# Antibody variants against the POU-specific domain of bovine POU5F1

The target is the POU-specific domain of POU domain, class 5, transcription factor 1 from Bos taurus.

Target sequence: DIKALQKDLEQFAKLLKQKRITLGYTQADVGLTLGVLFGKVFSQTTICRFEALQLSFKNMCKLRPLLQKWVEEAD

Starting antibody Fv, numbered sequentially along each chain: VH: QVQLVQSGAEVKKPGASVKVSCKASGYTFNSPLMNWMRQAPGQGLEWMGWILVRRGLATYADKFQGRVTFTLDTSISTAYMELSRLRSDDTAVYYCARPISEDEAVLLDYWGQGTLVTVSS VL: DVVMTQSPLSLPVTLGQPASISCRSSQSLLDIEGKSLLHWYLQKPGQSPQLLIYLASKRFSGVPDRFSGSGSGTDFTLKISRVEAEDVGVYYCMQYFEVPLTFGQGTKLEIK

Structure prediction before any mutation:
């Protein structure tokens, strides 16, 4: 179950990065957009470390649903 | 050179509406947000809200909720702020500002020149 | 809402002397990676605000090195090592950690 979550995070991080680059967003732009969606801004460093799977597992899991919403809304 | 050019000064009566435009020029830039602030004469800066450019989804500060609307015309790189049911204490300079997208932080690094809106009887 | 409190509100300074402006937030501005989401702006007379310092301590491009920012979490300071005539204006701190974005009251710097 932890293994499945880790695999999901790895696959999602790749999707996020590809979507962001395709749409022309910087990592800072994504963090700012989470401010629009959820009322709290995340730094470029946070988004960068998410994409690189370098946040703690707890923080990766916290941001995963927020960034899912970004992917869905970015179109 | 990047610029945000706002529409000219306006004089309005209480109860009217005003619509301020903010046009980006100098290069095409895929910024995700446009911010709106205001500054009453002799007072500090007040954030009114922002709009997500690609979706047209806006967030308004509670104080302005129900009276302000942000819209976009991306074909001409222009954002709009409309404030309705104007009161005399809405007299202020209104600014648009764009965050930079190329560094590790959210920066309000380009501000329009400001648009004075005067509300008087 | 995060309340930003600046002091002093009025700052007369002798040309060439140092100046220091304090900004305090009602809650921590640290994100999970330890970045303080706090910027400093200068509004010169008759002009729009311009960015000076971002992430509490980093100078924006083109800003003279006599400007420096420090602090973390809730307490922040902007320093000008030697005030010049062009530094006159109103200085604002701004937080963007949490919506709504909020500014300090402003500190008006004048040459006495």
């Amino acid at each position: 179950d932890i293994k499945a979550l880790q695999k999901d995070l790895e696959q999602f991080a790749k999707l996020l990065k590809q979507k962001r680059i395709t749409l022309g967003y910087t990592q800072a732009d994504v963090g700012l957009t989470l401010g629009v969606l959820f009322g709290k801004v995340f730094s470029q460093t946070t988004i960068c470390r998410f994409e690189a799977l370098q946040l703690s597992f707890k923080n990766m899991c916290k941001l995963r649903p927020l960034l899912q919403k970004w992917v869905e809304e970015a179109d | 050179q990047v610029q945000l050019v706002q529409s000219g000064a306006e004089v309005k009566k209480p109860g009217a509406s005003v619509k301020v435009s903010c046009k980006a020029s100098g290069y095409t830039f895929n910024s995700p947000l446009m911010n709106w602030m205001r500054q009453a004469p002799g007072q500090g800066l007040e954030w009114m809200g922002w709009i997500l450019v690609r979706r047209g989804l806006a967030t308004y500060a509670d104080k302005f909720q129900g009276r302000v609307t942000f819209t976009l015309d991306t074909s001409i790189s222009t954002a709009y702020m409309e404030l309705s049911r104007l009161r005399s204490d809405d007299t202020a300079v209104y600014y648009c500002a764009r965050p930079i997208s190329e560094d590790e932080a959210v920066l309000l690094d380009y501000w329009g020149q400001g648009t004075l809106v005067t509300v008087s009887s | 809402d995060v309340v930003m409190t600046q002091s002093p509100l009025s700052l007369p300074v002798t040309l060439g002397q140092p100046a220091s402006i304090s900004c305090r937030s009602s809650q921590s501005l640290l994100d999970i990676e330890g970045k303080s989401l706090l910027h400093w702006y200068l509004q010169k007379p008759g002009q729009s605000p311009q960015l000076l310092i971002y992430l509490a301590s980093k100078r924006f491009s083109g800003v003279p090195d006599r400007f420096s920012g420090s602090g973390s979490g809730t307490d922040f300071t902007l320093k000008i090592s030697r005030v010049e005539a062009e530094d006159v204006g109103v200085y604002y701190c701004m937080q963007y950690f949490e919506v709504p974005l909020t500014f300090g009251q402003g500190t008006k710097l004048e040459i006495k």

Every structure and effect here is predicted, and none is measured.

1. What happens with I to Q at light-chain position 32, in CDR-L1? The predicted effect is negative, so the starting design remains the baseline. Isoleucine rests against target T46, N59 and L63, while the glutamine variant cannot be placed on the target with confidence. A polar amide may be a poor substitute for hydrocarbon beside L63, though there is no reliable structure to check this against.

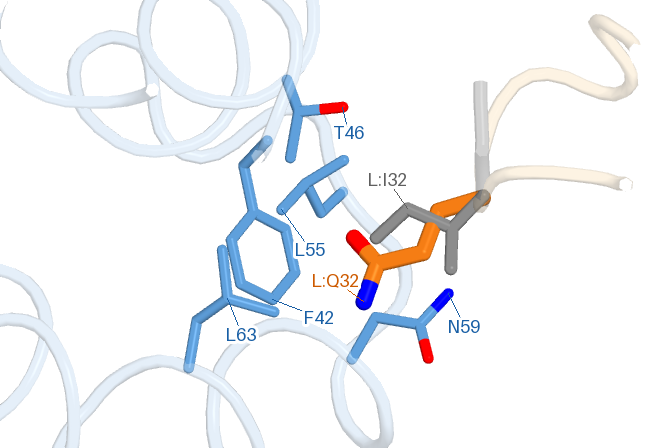
I to Q at light-chain position 32, with the old side chain gray, the new one orange, and target residues including T46, N59 and L63 blue. In every panel, a dashed line is a polar contact in that particular model; the description keeps to bonds found in a majority of the models.

2. How does D to G at heavy-chain position 103, in CDR-H3, fare? It brings a large predicted gain and becomes the baseline. Aspartate only grazes target A28 and Q44, whereas glycine hydrogen-bonds through its backbone to target T45, and the antibody shifts. Heavy-chain W50, S101 and E104 gain contacts with target V41, Q44 and T45 respectively, while light-chain D31 loses its hydrogen bonds to target S43 and T46. Small, flexible glycine probably lets the loop settle against the start of this target helix.

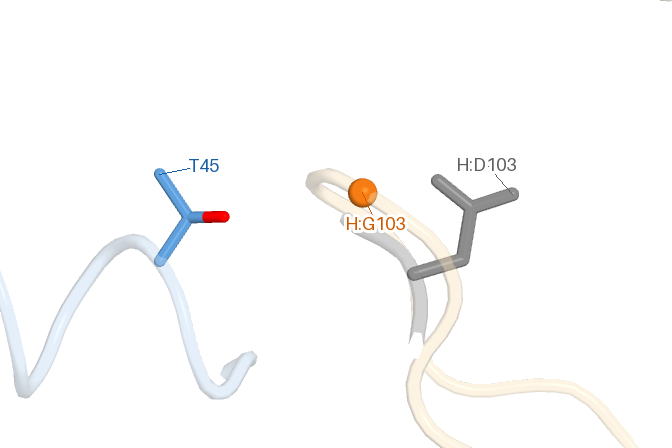
D to G at heavy-chain position 103 beside target T45, with the old antibody laid onto the new pose.

3. What about two heavy-chain changes, R to K at position 54 in CDR-H2 and E to P at position 104 in CDR-H3? The pair is predicted to be damaging and is set aside. Arginine hydrogen-bonds to the backbone of target L23 and G24; lysine keeps the G24 bond and adds a salt bridge to target D29. Proline gives up glutamate's packing on target T45 and salt bridge to R49, making a backbone hydrogen bond to S43 instead. Neither exchange can be blamed separately.

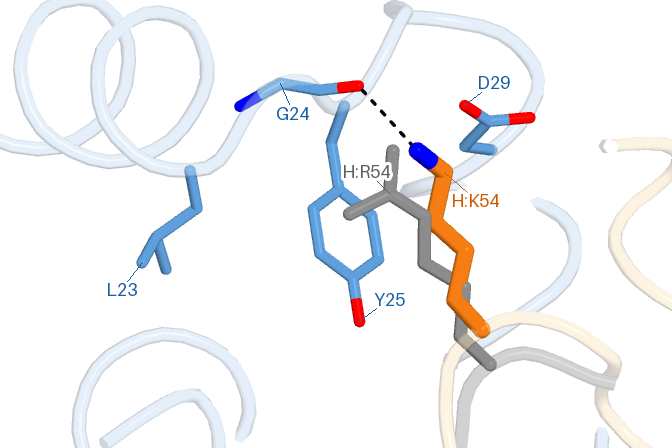
R to K at heavy-chain position 54, with target L23, G24, Y25 and D29.

4. What does A to T at heavy-chain position 58, in CDR-H2, do? The predicted effect is slightly positive, and the change joins the baseline. Neither residue touches the target consistently, so the contacts do not explain the gain.

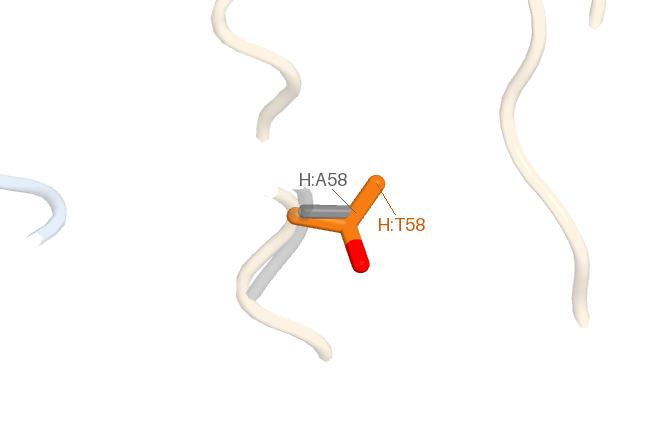
A to T at heavy-chain position 58, with no target residue close enough to draw.

5. What comes of W to N at heavy-chain position 50, also in CDR-H2? The result is a large predicted loss, and tryptophan stays. Its broad ring covers target G35, V36 and V41, while asparagine just brushes V36. Heavy-chain L52 also loses touch with V36. New polar contacts from heavy-chain R54 and R55 do not compensate, which suggests that this nonpolar patch needs a large hydrophobic partner.

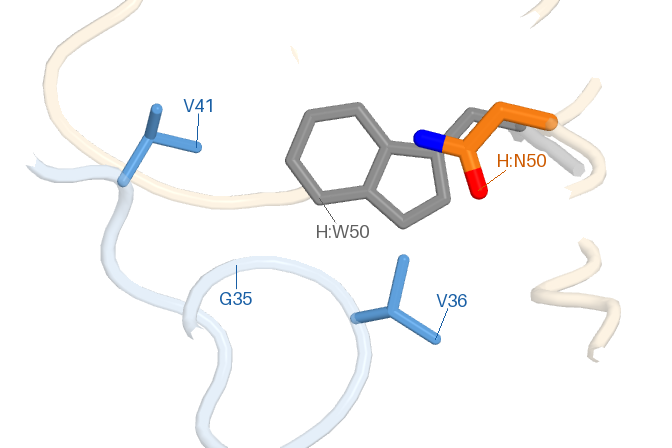
W to N at heavy-chain position 50, with target G35, V36 and V41.

6. How does E to Y at heavy-chain position 104 compare? It is predicted to be tolerated, with no clear gain, so the baseline holds. Tyrosine lies against target T45 as glutamate does, and replaces the salt bridge to target R49 with a hydrogen bond. A negative charge appears dispensable here.

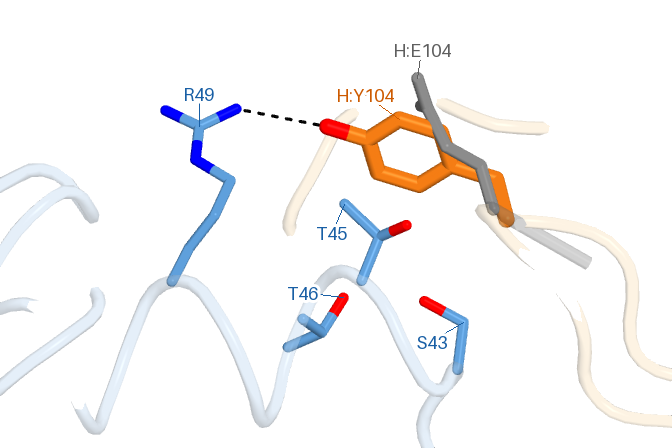
E to Y at heavy-chain position 104, with target S43, T45, T46 and R49.

7. What if the heavy chain takes R to K at position 54, P to I at position 99 in CDR-H3, and E to P at position 104? The combination is predicted to be advantageous, and all three enter the baseline. Lysine again pairs with target D29, while proline at 104 loses the R49 salt bridge and only skims target S43 and T45. At 99, isoleucine touches target L32 more lightly than proline does, so direct contacts offer little explanation. Comparison with variant 3 points to position 99, perhaps through a freer loop backbone, but the background now also includes heavy-chain T58.

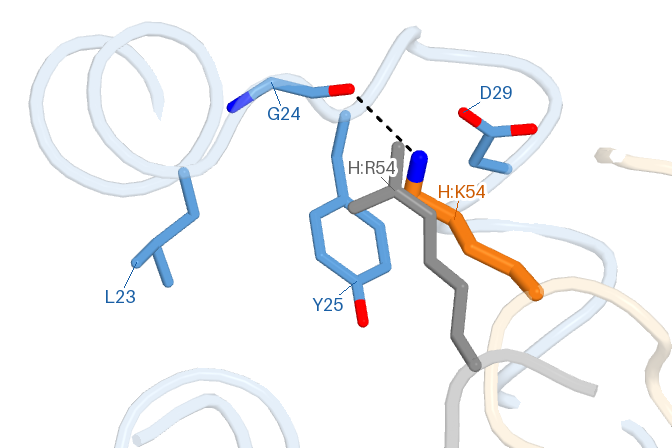
R to K at heavy-chain position 54, shown near target L23, G24, Y25 and D29.

8. What is the effect of V to A at light-chain position 99, in CDR-L3? The prediction is essentially unchanged, and the baseline keeps valine. Both residues sit against target G39 and form a backbone-to-backbone hydrogen bond with it. That bond needs no particular side chain, which may be why trimming costs so little.

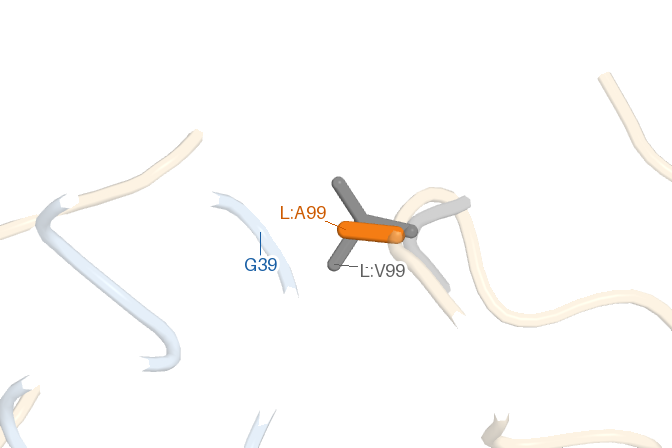
V to A at light-chain position 99, with target G39.

9. How does P to I at heavy-chain position 104 turn out? The predicted effect is neutral, leaving the baseline as it is. Isoleucine replaces proline's faint contacts with packing and a backbone hydrogen bond at target T45. Elsewhere, heavy-chain R55 loses its hydrogen bond to the backbone of target E73, possibly offsetting any benefit.

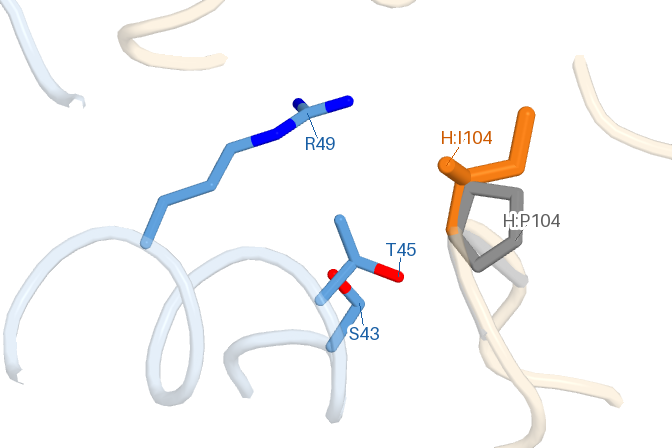
P to I at heavy-chain position 104, with target S43, T45 and R49.

10. What follows from two light-chain changes in CDR-L3, F to Y at position 97 and V to A at position 99? Together they are predicted to be tolerated, but are not carried forward. Tyrosine preserves the ring's contact with target K40 and adds a hydrogen bond to it, while alanine holds on to target G39. Meanwhile, heavy-chain K54 loses its salt bridge to target D29 and heavy-chain G103 its hydrogen bond to target Q44, so gains and losses may cancel.

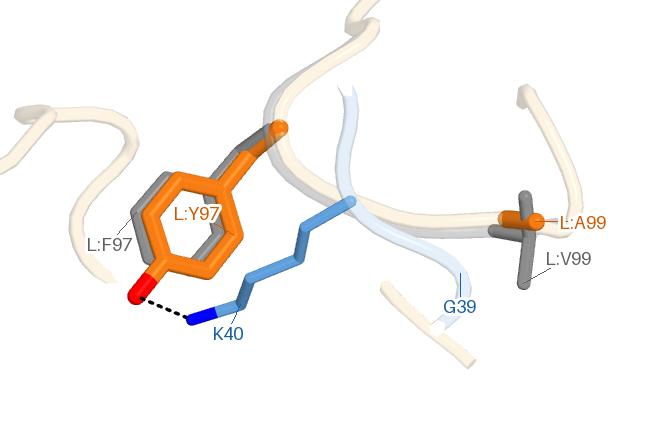
F to Y at light-chain position 97 and V to A at position 99, with target G39 and K40.

11. What happens when I to M at heavy-chain position 99 accompanies P to I at heavy-chain position 104? There is a slight predicted gain, and this variant becomes the baseline. Isoleucine at 104 engages target T45 as in variant 9, but this time heavy-chain R55 keeps its bond to target E73. Since that change alone is neutral, methionine seems to tip the balance. It only grazes target L32, like the isoleucine it replaces, so its effect may be indirect.

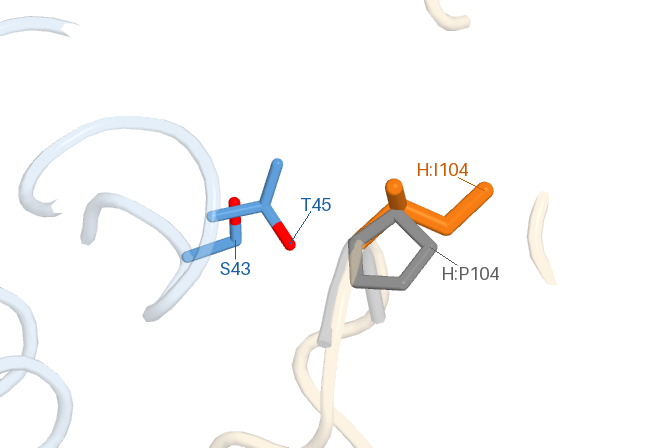
P to I at heavy-chain position 104, beside target S43 and T45.

12. How do Y to V at light-chain position 96 and V to L at light-chain position 99 fare together? This CDR-L3 pair is predicted to be damaging and is dropped. Tyrosine packs against target V41, which the shorter valine hardly reaches, while leucine retains the contacts with target G39. Lost cover over V41 is the likelier cause, although neither change is tested alone.

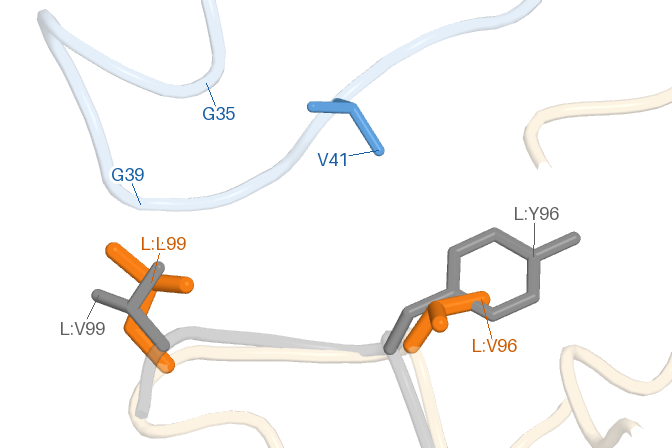
Y to V at light-chain position 96 and V to L at position 99, with target G35, G39 and V41.

13. What does N to T at heavy-chain position 30, in CDR-H1, bring? No clear gain or loss is predicted, and asparagine stays. Neither side chain has a lasting contact with the target. Neighbouring heavy-chain S31 loses its hydrogen bond to target D29, apparently at little cost.

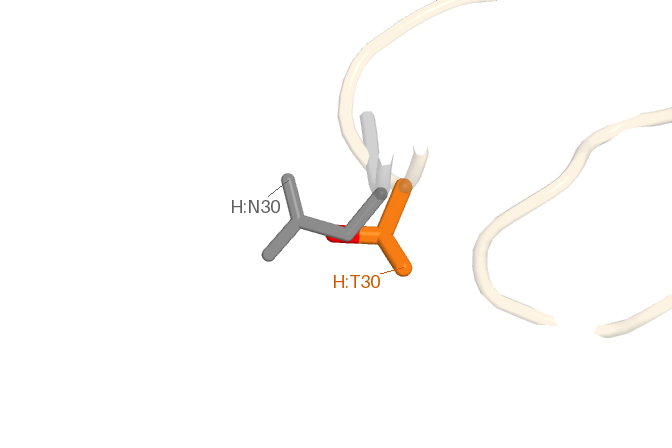
N to T at heavy-chain position 30, with no target residue near enough to show.

14. What about T to L at heavy-chain position 59, in CDR-H2? Its predicted effect is negligible, so the baseline stands. Threonine skims target G35 and V36, whereas leucine packs against V36, and heavy-chain W50 gains a hydrogen bond to the G35 backbone. Extra hydrocarbon may add little because heavy-chain L57 already covers V36.

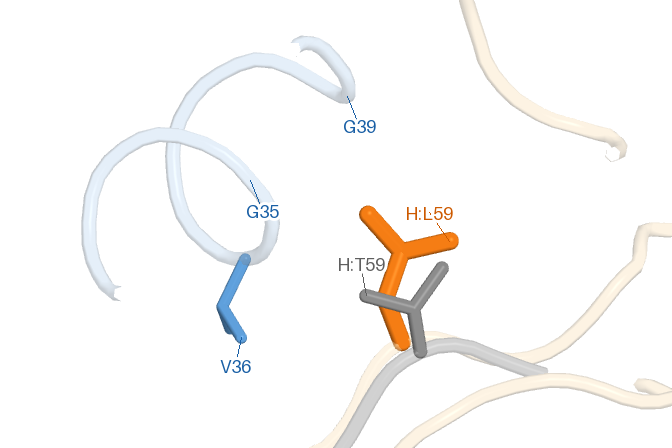
T to L at heavy-chain position 59, with target G35, V36 and G39.

15. What results from I to E at heavy-chain position 104, combined with F to Y at light-chain position 97 and V to A at light-chain position 99? The set is predicted to be tolerated and does not displace the baseline. Glutamate keeps isoleucine's contacts with target T45 and restores the salt bridge to R49. Tyrosine adds a hydrogen bond to target K40, and alanine maintains the G39 contacts. The new polar bonds may only repay the cost of taking these groups out of water.

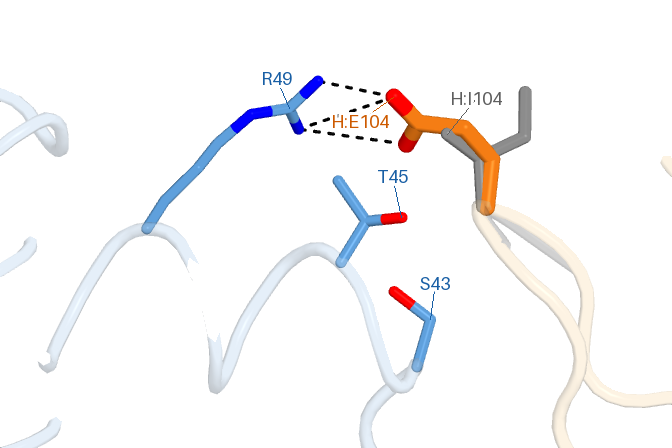
I to E at heavy-chain position 104, with target S43, T45 and R49.

The best design overall is variant 11, with a confidently modelled interface and a large predicted gain over the start. It differs only at heavy-chain K54, T58, M99, G103 and I104.

Its sequence: VH: QVQLVQSGAEVKKPGASVKVSCKASGYTFNSPLMNWMRQAPGQGLEWMGWILVKRGLTTYADKFQGRVTFTLDTSISTAYMELSRLRSDDTAVYYCARMISEGIAVLLDYWGQGTLVTVSS VL: DVVMTQSPLSLPVTLGQPASISCRSSQSLLDIEGKSLLHWYLQKPGQSPQLLIYLASKRFSGVPDRFSGSGSGTDFTLKISRVEAEDVGVYYCMQYFEVPLTFGQGTKLEIK

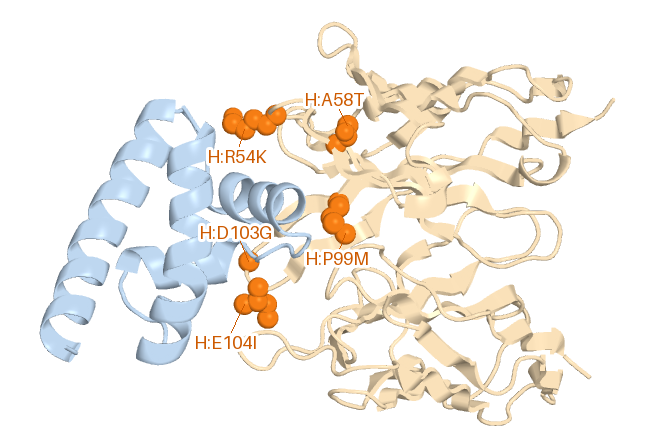
The whole final complex, with the target pale blue, the antibody pale orange, and side chains that differ from the start as orange spheres.

So what does this target want from a binder? The predictions favor hydrophobic cover over target L32, G35, V36 and V41. Heavy-chain W50 is the clearest case, flanked by heavy-chain L33, L52 and L57 and probably helped by the ring of light-chain Y96. They also favor glycine at heavy-chain position 103, where the backbone meets target Q44 and T45, and nonpolar light-chain I32 against target N59 and L63.

Smaller predicted preferences are for heavy-chain T58 and, alongside I104, M99, neither explained by direct contacts. Heavy-chain K54 and light-chain E33 complement the charges of target D29 and R49, though their individual worth is untested. Heavy-chain position 104 accepts varied side chains, and light-chain position 99 takes valine or alanine while its backbone holds target G39.

The predictions argue against shrinking the aromatics over target V41, putting a polar residue at light-chain position 32, or keeping aspartate at heavy-chain position 103. They give little reason to expect a gain from an extra salt bridge or side-chain hydrogen bond alone.